# Designing a minibinder for ribosomal protein L30

How can a small protein grip a surface that mixes exposed backbone, aromatic rings and charges of both signs? Backbone groups need well-aligned hydrogen-bond partners, rings favor nonpolar company, and charges are costly to bury unpaired. This is the problem posed by the target, 50S ribosomal protein L30 from Candidatus Woesearchaeota.

Target sequence: MAKKQKAQDQQVVGEDSTLKELRQKITDNKVVLGTERVLKALREQAVERVLVARNCPDQIRNDLVHYAALVNIPIITLGLNNEELGVFCKKNFFVSVLATQ

Starting binder, a helical protein of 93 residues: NLLAKGYTPEQIERVGERVREINNKYASEGDEEKMMDLILNDTFEVLKEVLGVKDKDKDDFKREMYRLMKEHPDMTFLQVLLLSLENAAKYAQ

Predicted structure:
């Protein structure tokens, strides 16, 4: 029961499943990084899910919630911070925001 | 081995703090190539300020960083930076 990856409000099982699916999408090149690129993809209705780092700024998170709701796309807050998410995405830079396609 | 090059633990910690701030500044930008170039430019200014790196070495620094980042997609920016500093010709000679 005590899965200790990150503090999160999602159930333990949901976080592992989410990261596994994200890993597959990264491998398949089905991921869009960055707030502006994610917002563009949302407007084009080319998004499966939006994922944000634990420390994503509230202003950015609120904008994403607004636009994702207009197109019925779920937003998930990961237990990873932006540095850890960057490494997870195999990027040397920090990643606060991404979308799967 | 950055201590062998004459950098103090305090200098390395300060670089790390400044570099994290730089990365946070750009963490939600959309253009990865432009973003990385901005991060590298800002980082080099920190290296000049904190470690005394010379302005003439900027292009070589950026080229080596891009090379190492391609080689090490599993490393964070700070880890790649520290590796580049260890590889620089400024080893404690």
């Amino acid at each position: 029961m005590a899965k200790k990856q990150k503090a999160q409000d999602q159930q333990v099982v949901g976080e592992d499943s989410t990261l596994k699916e994200l890993r597959q999408k990264i491998t398949d090149n089905k991921v869009v990084l960055g707030t502006e690129r994610v917002l563009k993809a949302l407007r084009e209705q080319a998004v499966e899910r939006v994922l944000v780092a634990r420390n994503c700024p509230d202003q950015i998170r609120n904008d994403l919630v607004h636009y994702a709701a207009l197109v019925n796309i779920p937003i998930i807050t990961l237990g990873l911070n932006n540095e850890e998410l960057g490494v997870f995405c195999k990027k040397n830079f920090f990643v606060s925001v991404l979308a799967t396609q | 081995n950055l201590l062998a090059k004459g950098y103090t633990p305090e200098q390395i910690e300060r670089v790390g703090e400044r570099v994290r701030e730089i990365n946070n500044k750009y963490a939600s930008e959309g253009d990865e190539e432009k973003m990385m170039d901005l991060i590298l430019n800002d980082t080099f200014e920190v290296l000049k300020e904190v470690l005394g790196v010379k302005d003439k070495d900027k292009d070589d620094f950026k080229r080596e960083m891009y090379r190492l980042m391609k080689e090490h997609p599993d490393m964070t920016f700070l880890q790649v930076l520290l590796l580049s500093l260890e590889n620089a010709a400024k080893y404690a000679q």

All structures and changes in binding described here come from computation, and none is confirmed by measurement.

The site centers on the target's loop from K91 to S96, which includes N92, F93 and F94. The target's helical residues T35, R37, N82 and E83 also meet the binder. Each variant is built on, and compared with, the best design so far, called the template. Substitutions are always in the binder.

## M75→E

The binder's loop residue M75 makes a backbone hydrogen bond to the target's N92. Does it matter if its side chain becomes acidic?

Prediction: The substitution is predicted to be neutral, and the template stays. E75 keeps the bond, as is reasonable for a contact made through the main chain.

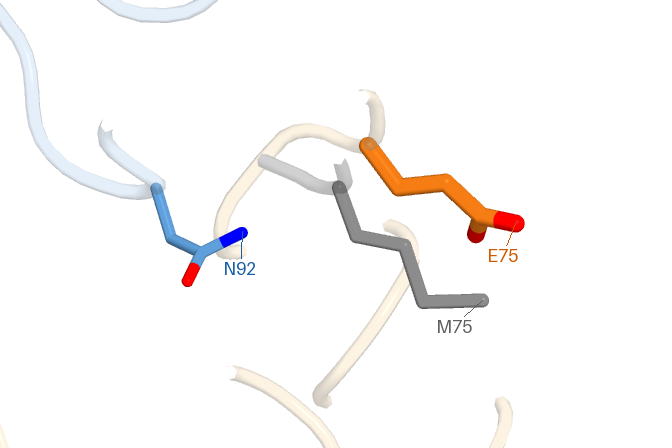
M75→E near the target's N92, with the old side chain in gray, the new one in orange and target residues in blue. The close-ups each come from a single predicted structure, whose polar contacts are dashed; the text counts only contacts that most of the models share.

## E32→I

E32, in the binder's helix 2, forms a salt bridge with the target's K91 and rests against its F93. Can a purely nonpolar side chain serve here?

Prediction: Isoleucine is computed to be unfavorable and is not kept. The variant has no reliably modelled binding position. Isoleucine might suit the ring, but it cannot pair with lysine, which probably explains the loss.

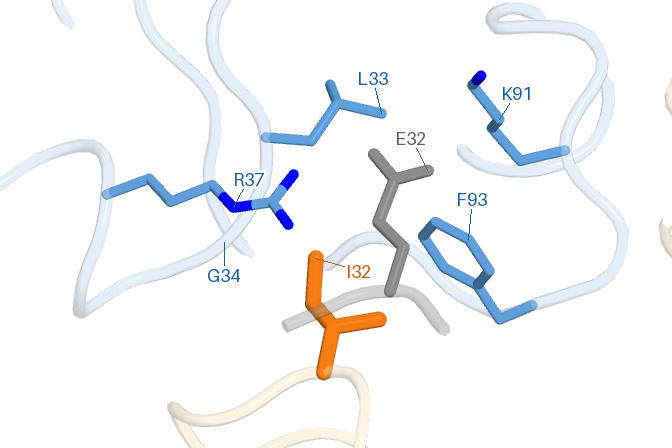
E32→I with the target's L33, G34, R37, K91 and F93.

## F77→D + V80→E

In the binder's helix 4, F77 shares a main-chain hydrogen bond with the target's N92, while V80 only grazes that residue. What happens when both become acidic?

Prediction: The pair is predicted to be strongly deleterious and is dropped. No dependable complex emerges. Charges in place of nonpolar groups may disturb the packing that supports this helix, though neither substitution can be singled out.

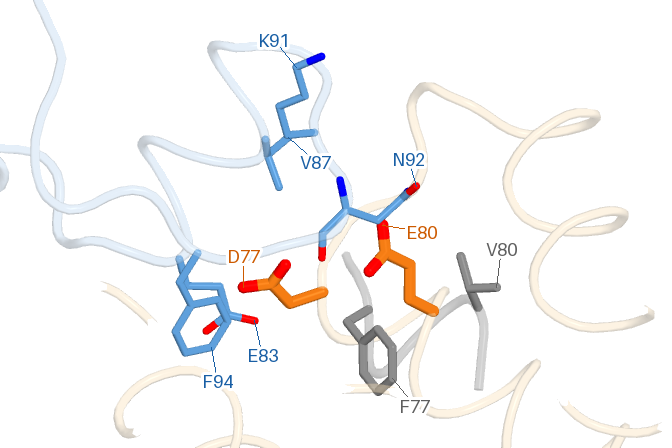
F77→D + V80→E laid onto the template's pose, with the target's E83, V87, K91, N92 and F94.

## N24→G + E32→P

N24, in the binder's helix 1, hydrogen-bonds to the target's N82 and lies against F94. E32 meets the target's K91 and F93. How do glycine and proline fare in their places?

Prediction: Together they are computed to be highly unfavorable, so the template stands. The binder's placement becomes uncertain. Both polar side chains are gone, and both replacements can destabilize helices, so several causes are plausible.

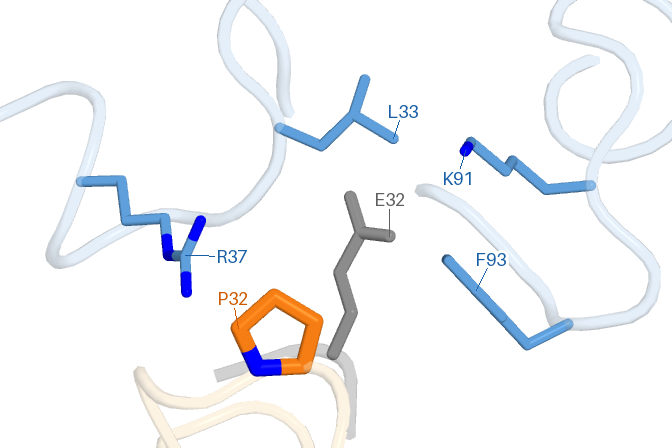
E32→P from the double variant, laid onto the template's pose, with the target's L33, R37, K91 and F93.

## R20→E

The binder's R20, in helix 1, forms a salt bridge with the target's E83. What does reversing its charge do?

Prediction: The reversal is predicted to be neutral and is not adopted. E20 loses the bridge and just brushes the target's F94. This ion pair apparently contributes little, perhaps because water competes for both partners.

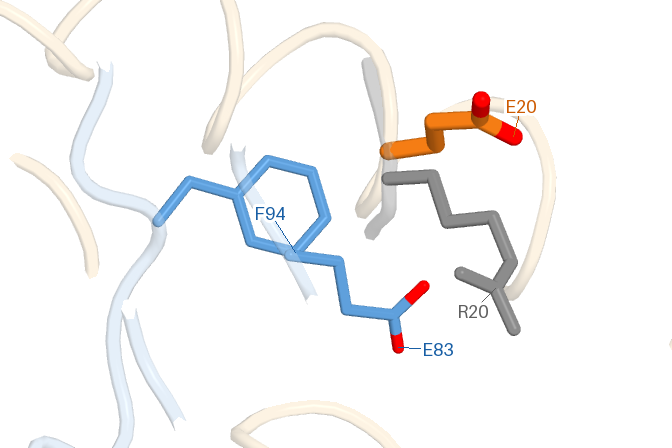
R20→E with the target's E83 and F94.

## N23→Q

N23, in the binder's helix 1, sits against the target's F94. Does it matter if the same amide reaches one carbon farther?

Prediction: Glutamine is predicted to be beneficial, and this variant becomes the template. Q23 still meets F94. Elsewhere, the binder's D31 gains a salt bridge with the target's R37, while its H72 and F77 lose their backbone bonds to the target's N92. Glutamine's greater reach and helix preference may help, but the mixed changes leave the cause open.

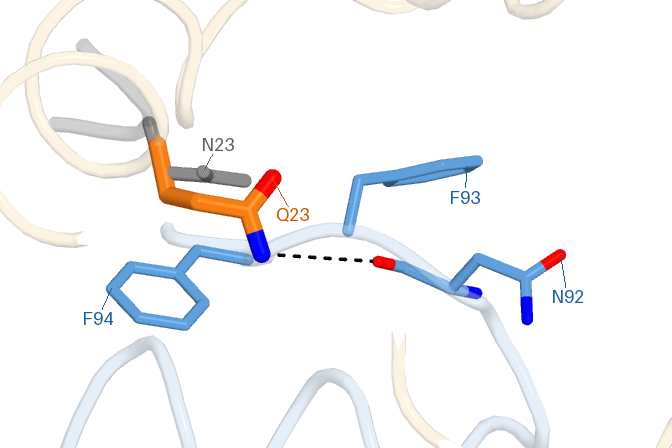
N23→Q with the target's N92, F93 and F94.

## S28→R + D31→Y

In the loop after the binder's helix 1, S28 bonds backbone to backbone with the target's T35, and D31 pairs with the target's R37. Can this loop carry larger side chains?

Prediction: The combination is computed to be very unfavorable and is discarded. The model cannot place the binder with confidence. Tyrosine removes the acidic partner of R37, and arginine brings bulk and positive charge nearby; either could be responsible.

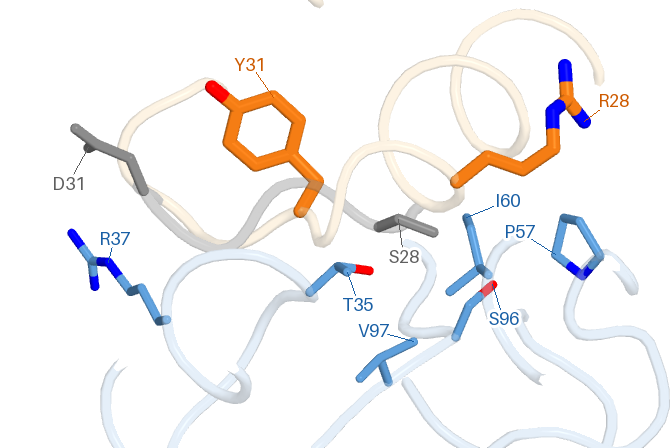
S28→R + D31→Y laid onto the template's pose, with the target's T35, R37, P57, I60, S96 and V97.

## E29→M

E29, in the same binder loop, has only glancing contact with the target's G34. What follows from exchanging its charge for a flexible nonpolar chain?

Prediction: The exchange is predicted to be beneficial and joins the template. M29 is just as marginal a partner for G34, so the contacts do not explain the gain.

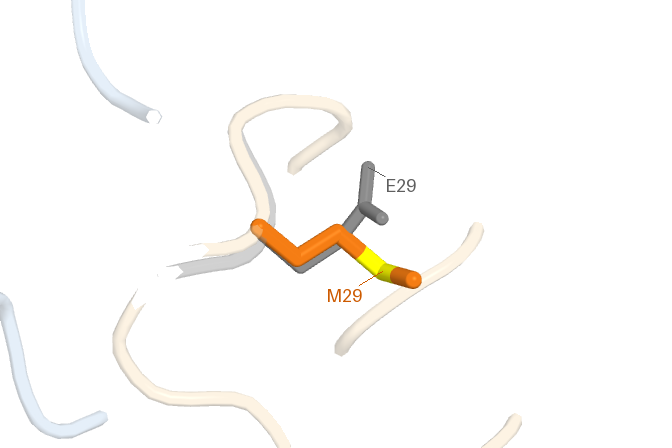
E29→M, with no target residue close enough to be drawn.

## N24→D + A27→F

The binder's N24 bonds to the target's N82, and both N24 and A27 of helix 1 lie against its F94. A27 also shares a main-chain hydrogen bond with the target's S96. How does this patch respond to an acid and a ring?

Prediction: The effect is predicted to be severely deleterious, and neither substitution is kept. No trustworthy binding arrangement is found. Phenylalanine may crowd the backbone pairing, or aspartate, lacking the amide's hydrogen-bond donor, may suit N82 poorly.

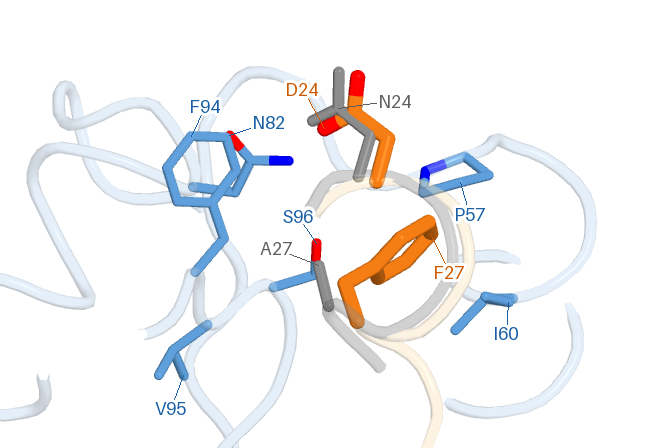
N24→D + A27→F laid onto the template's pose, with the target's P57, I60, N82, F94, V95 and S96.

## V15→I + I39→L

The binder's V15, in helix 1, has no consistent target contact, and I39, in helix 2, only skims the target's F93. Do conservative substitutions here make a difference?

Prediction: The pair is computed to be favorable, and both are carried forward. I15 stays away from the target, and L39 remains at the fringe of F93. The binder's F77 regains its backbone bond with the target's N92, while Q23 loses a hydrogen bond to the N92 backbone. Adjusted packing within the binder is a possible cause, with neither substitution isolated.

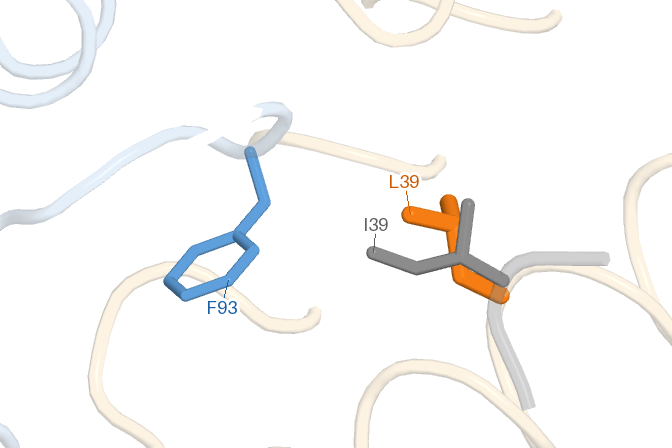
I39→L from the double variant, with the target's F93.

## E32→R

The binder's E32 lies along the target's K91 and F93, pairing with the lysine's charge. Can arginine, which often interacts with aromatic rings, take over?

Prediction: Arginine is predicted to be strongly deleterious, so glutamate remains. R32 still contacts F93 but puts a positive charge close to K91. Attraction probably turns into repulsion.

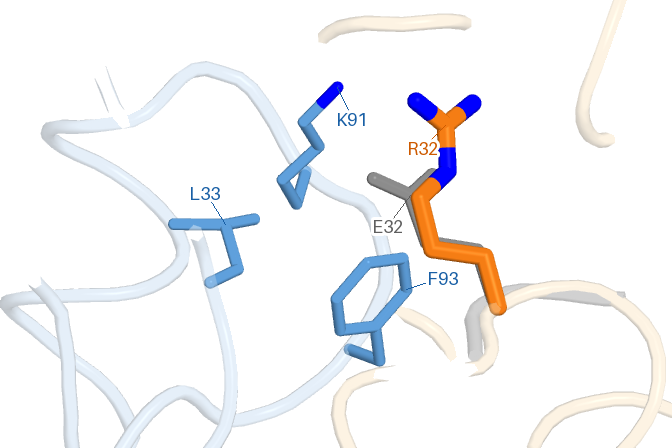
E32→R with the target's L33, K91 and F93.

## M69→L

M69, in the binder's helix 3, presses against the target's N92. How does a shorter, branched nonpolar side chain compare?

Prediction: Leucine is computed to be favorable and enters the template. L69 keeps the same contact. Being less flexible than methionine, it may give up less freedom when it settles against N92.

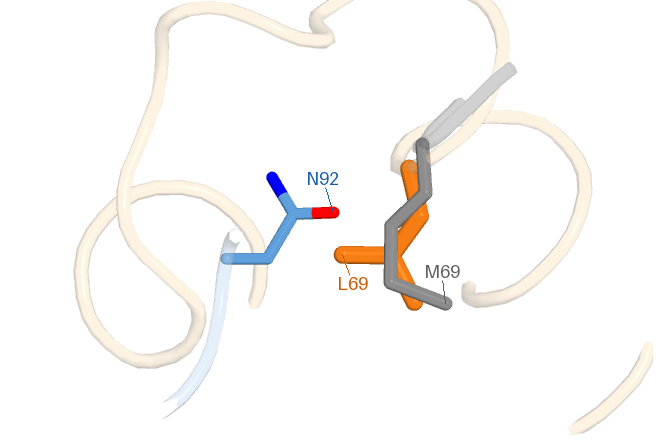
M69→L with the target's N92.

## R20→F + A27→T

The binder's R20 pairs with the target's E83 and, like A27, touches F94. A27 also holds the backbone bond to the target's S96. What do an aromatic ring and a hydroxyl group bring?

Prediction: This variant is predicted to be markedly deleterious and is set aside. F20 meets F94 but loses the salt bridge. T27 keeps the backbone bond and adds hydrogen bonds to the target's N82 and S96, but no longer rests on F94. Since R20→E gave up the bridge without a predicted cost, suspicion falls on threonine's fit, although F20 cannot be excluded.

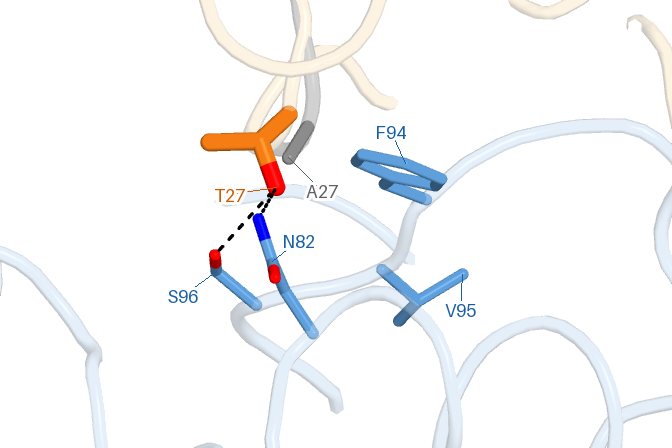
A27→T from the double variant, with the target's N82, F94, V95 and S96.

## L69→N

The binder's L69 offers a nonpolar surface to the target's N92. What if one amide faces another instead?

Prediction: Asparagine is computed to be highly unfavorable, and leucine stays. N69 does hydrogen-bond to N92, and the binder's A27 gains contact with the target's N82, but M75 loses its backbone bond to N92. The new bond seems a poor trade for nonpolar packing that may position the neighboring binder loop.

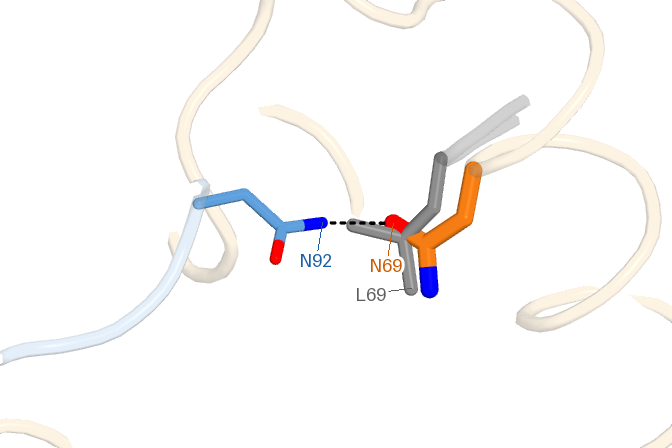
L69→N with the target's N92.

## L69→E

The template again has L69 against the target's N92. Does a longer, charged side chain suit this spot?

Prediction: Glutamate is predicted to be strongly deleterious and is rejected. E69 hardly reaches N92, and the binder's M75 again loses its backbone bond. Taken together, the variants at 69 suggest a need for a nonpolar side chain, even opposite a polar residue.

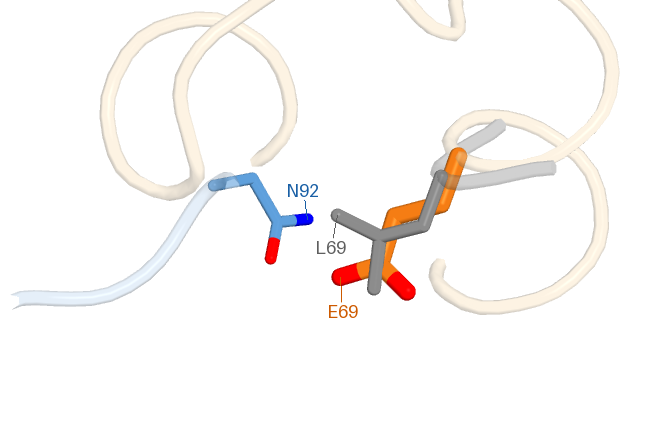
L69→E with the target's N92.

## M75→Y

The binder's M75 reaches the target's N92 through a backbone hydrogen bond. What does a large aromatic side chain change?

Prediction: Tyrosine is computed to be neutral, leaving the template as it is. Y75 preserves the bond, as E75 does, which suggests that this side chain has little role in the interface.

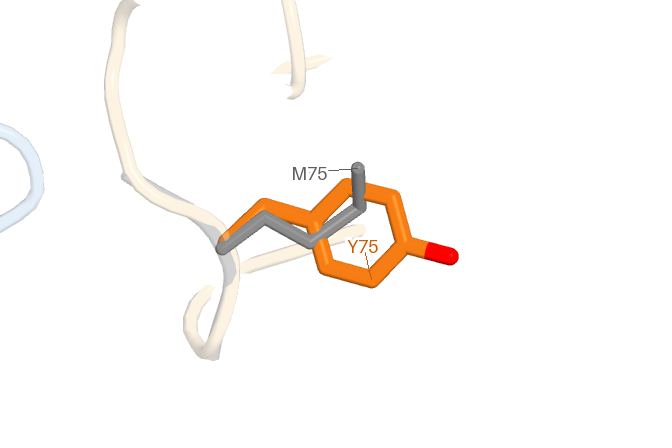
M75→Y, with no target residue close enough to be drawn.

## E32→K

The binder's E32 touches the target's F93 and forms its salt bridge with K91. How does lysine, slimmer than arginine, behave here?

Prediction: The substitution is predicted to be deleterious, though less so than arginine, and is not retained. K32 keeps contact with F93 but brings like charge near K91, while the binder's A27 gains contact with the target's N82. As with the other replacements at 32, losing the acid is the likely cost.

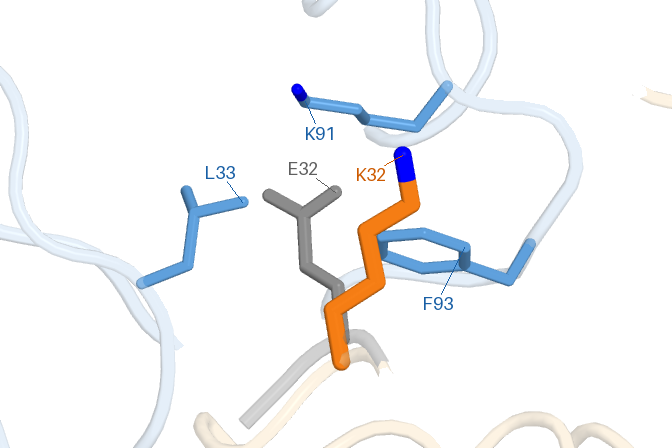
E32→K with the target's L33, K91 and F93.

## F77→W

The binder's F77 pairs its backbone with that of the target's N92. Is a larger ring an advantage?

Prediction: Tryptophan is computed to be unfavorable, so phenylalanine stays. W77 keeps the bond, and the binder's M36 gains contact with the target's F93. These contacts do not account for the loss, though the larger ring may strain local packing.

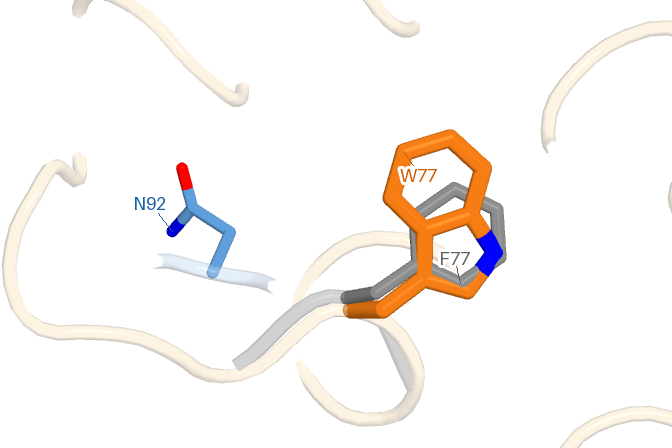
F77→W with the target's N92.

## The final design

The best design is the M69→L variant, carrying V15→I + N23→Q + E29→M + I39→L + M69→L. It is predicted to bind far better than the starting design, with a confidently modelled interface.

Final sequence: NLLAKGYTPEQIERIGERVREIQNKYASMGDEEKMMDLLLNDTFEVLKEVLGVKDKDKDDFKREMYRLLKEHPDMTFLQVLLLSLENAAKYAQ

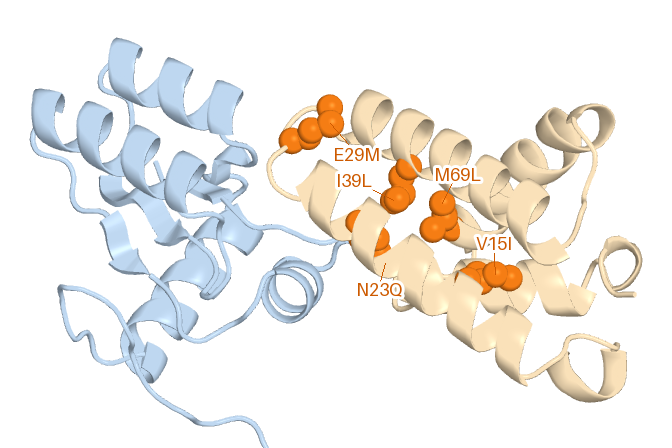
The whole final complex, with the target in pale blue, the binder in pale orange and side chains that differ from the start as orange spheres.

## What this target wants from a binder

The predictions favor a binder that wraps the target's K91–S96 loop. Binder residues R20, Q23, N24 and A27 surround the target's F94, with N24 also bonding to N82, while E32 and M35 meet F93. Backbone hydrogen bonds link binder positions 27, 28 and 30 to the target's S96, T35 and R37, and positions 75 and 77 to its N92.

The clearest predicted preferences are for an acid at 32, opposite the target's K91, and a nonpolar residue at 69, ideally leucine among those tried. Glutamine is favored over asparagine at 23, methionine over glutamate at 29, and phenylalanine over tryptophan at 77. Position 75 tolerates varied side chains, and the salt bridge from 20 appears dispensable. Keeping N24, a small A27, S28 and the D31 that pairs with the target's R37 looks prudent, although that evidence comes only from paired substitutions.

The predictions disfavor positive charge at 32, polar side chains at 69, and acids at 77 and 80 together. They also caution against trading nonpolar packing for an extra hydrogen bond.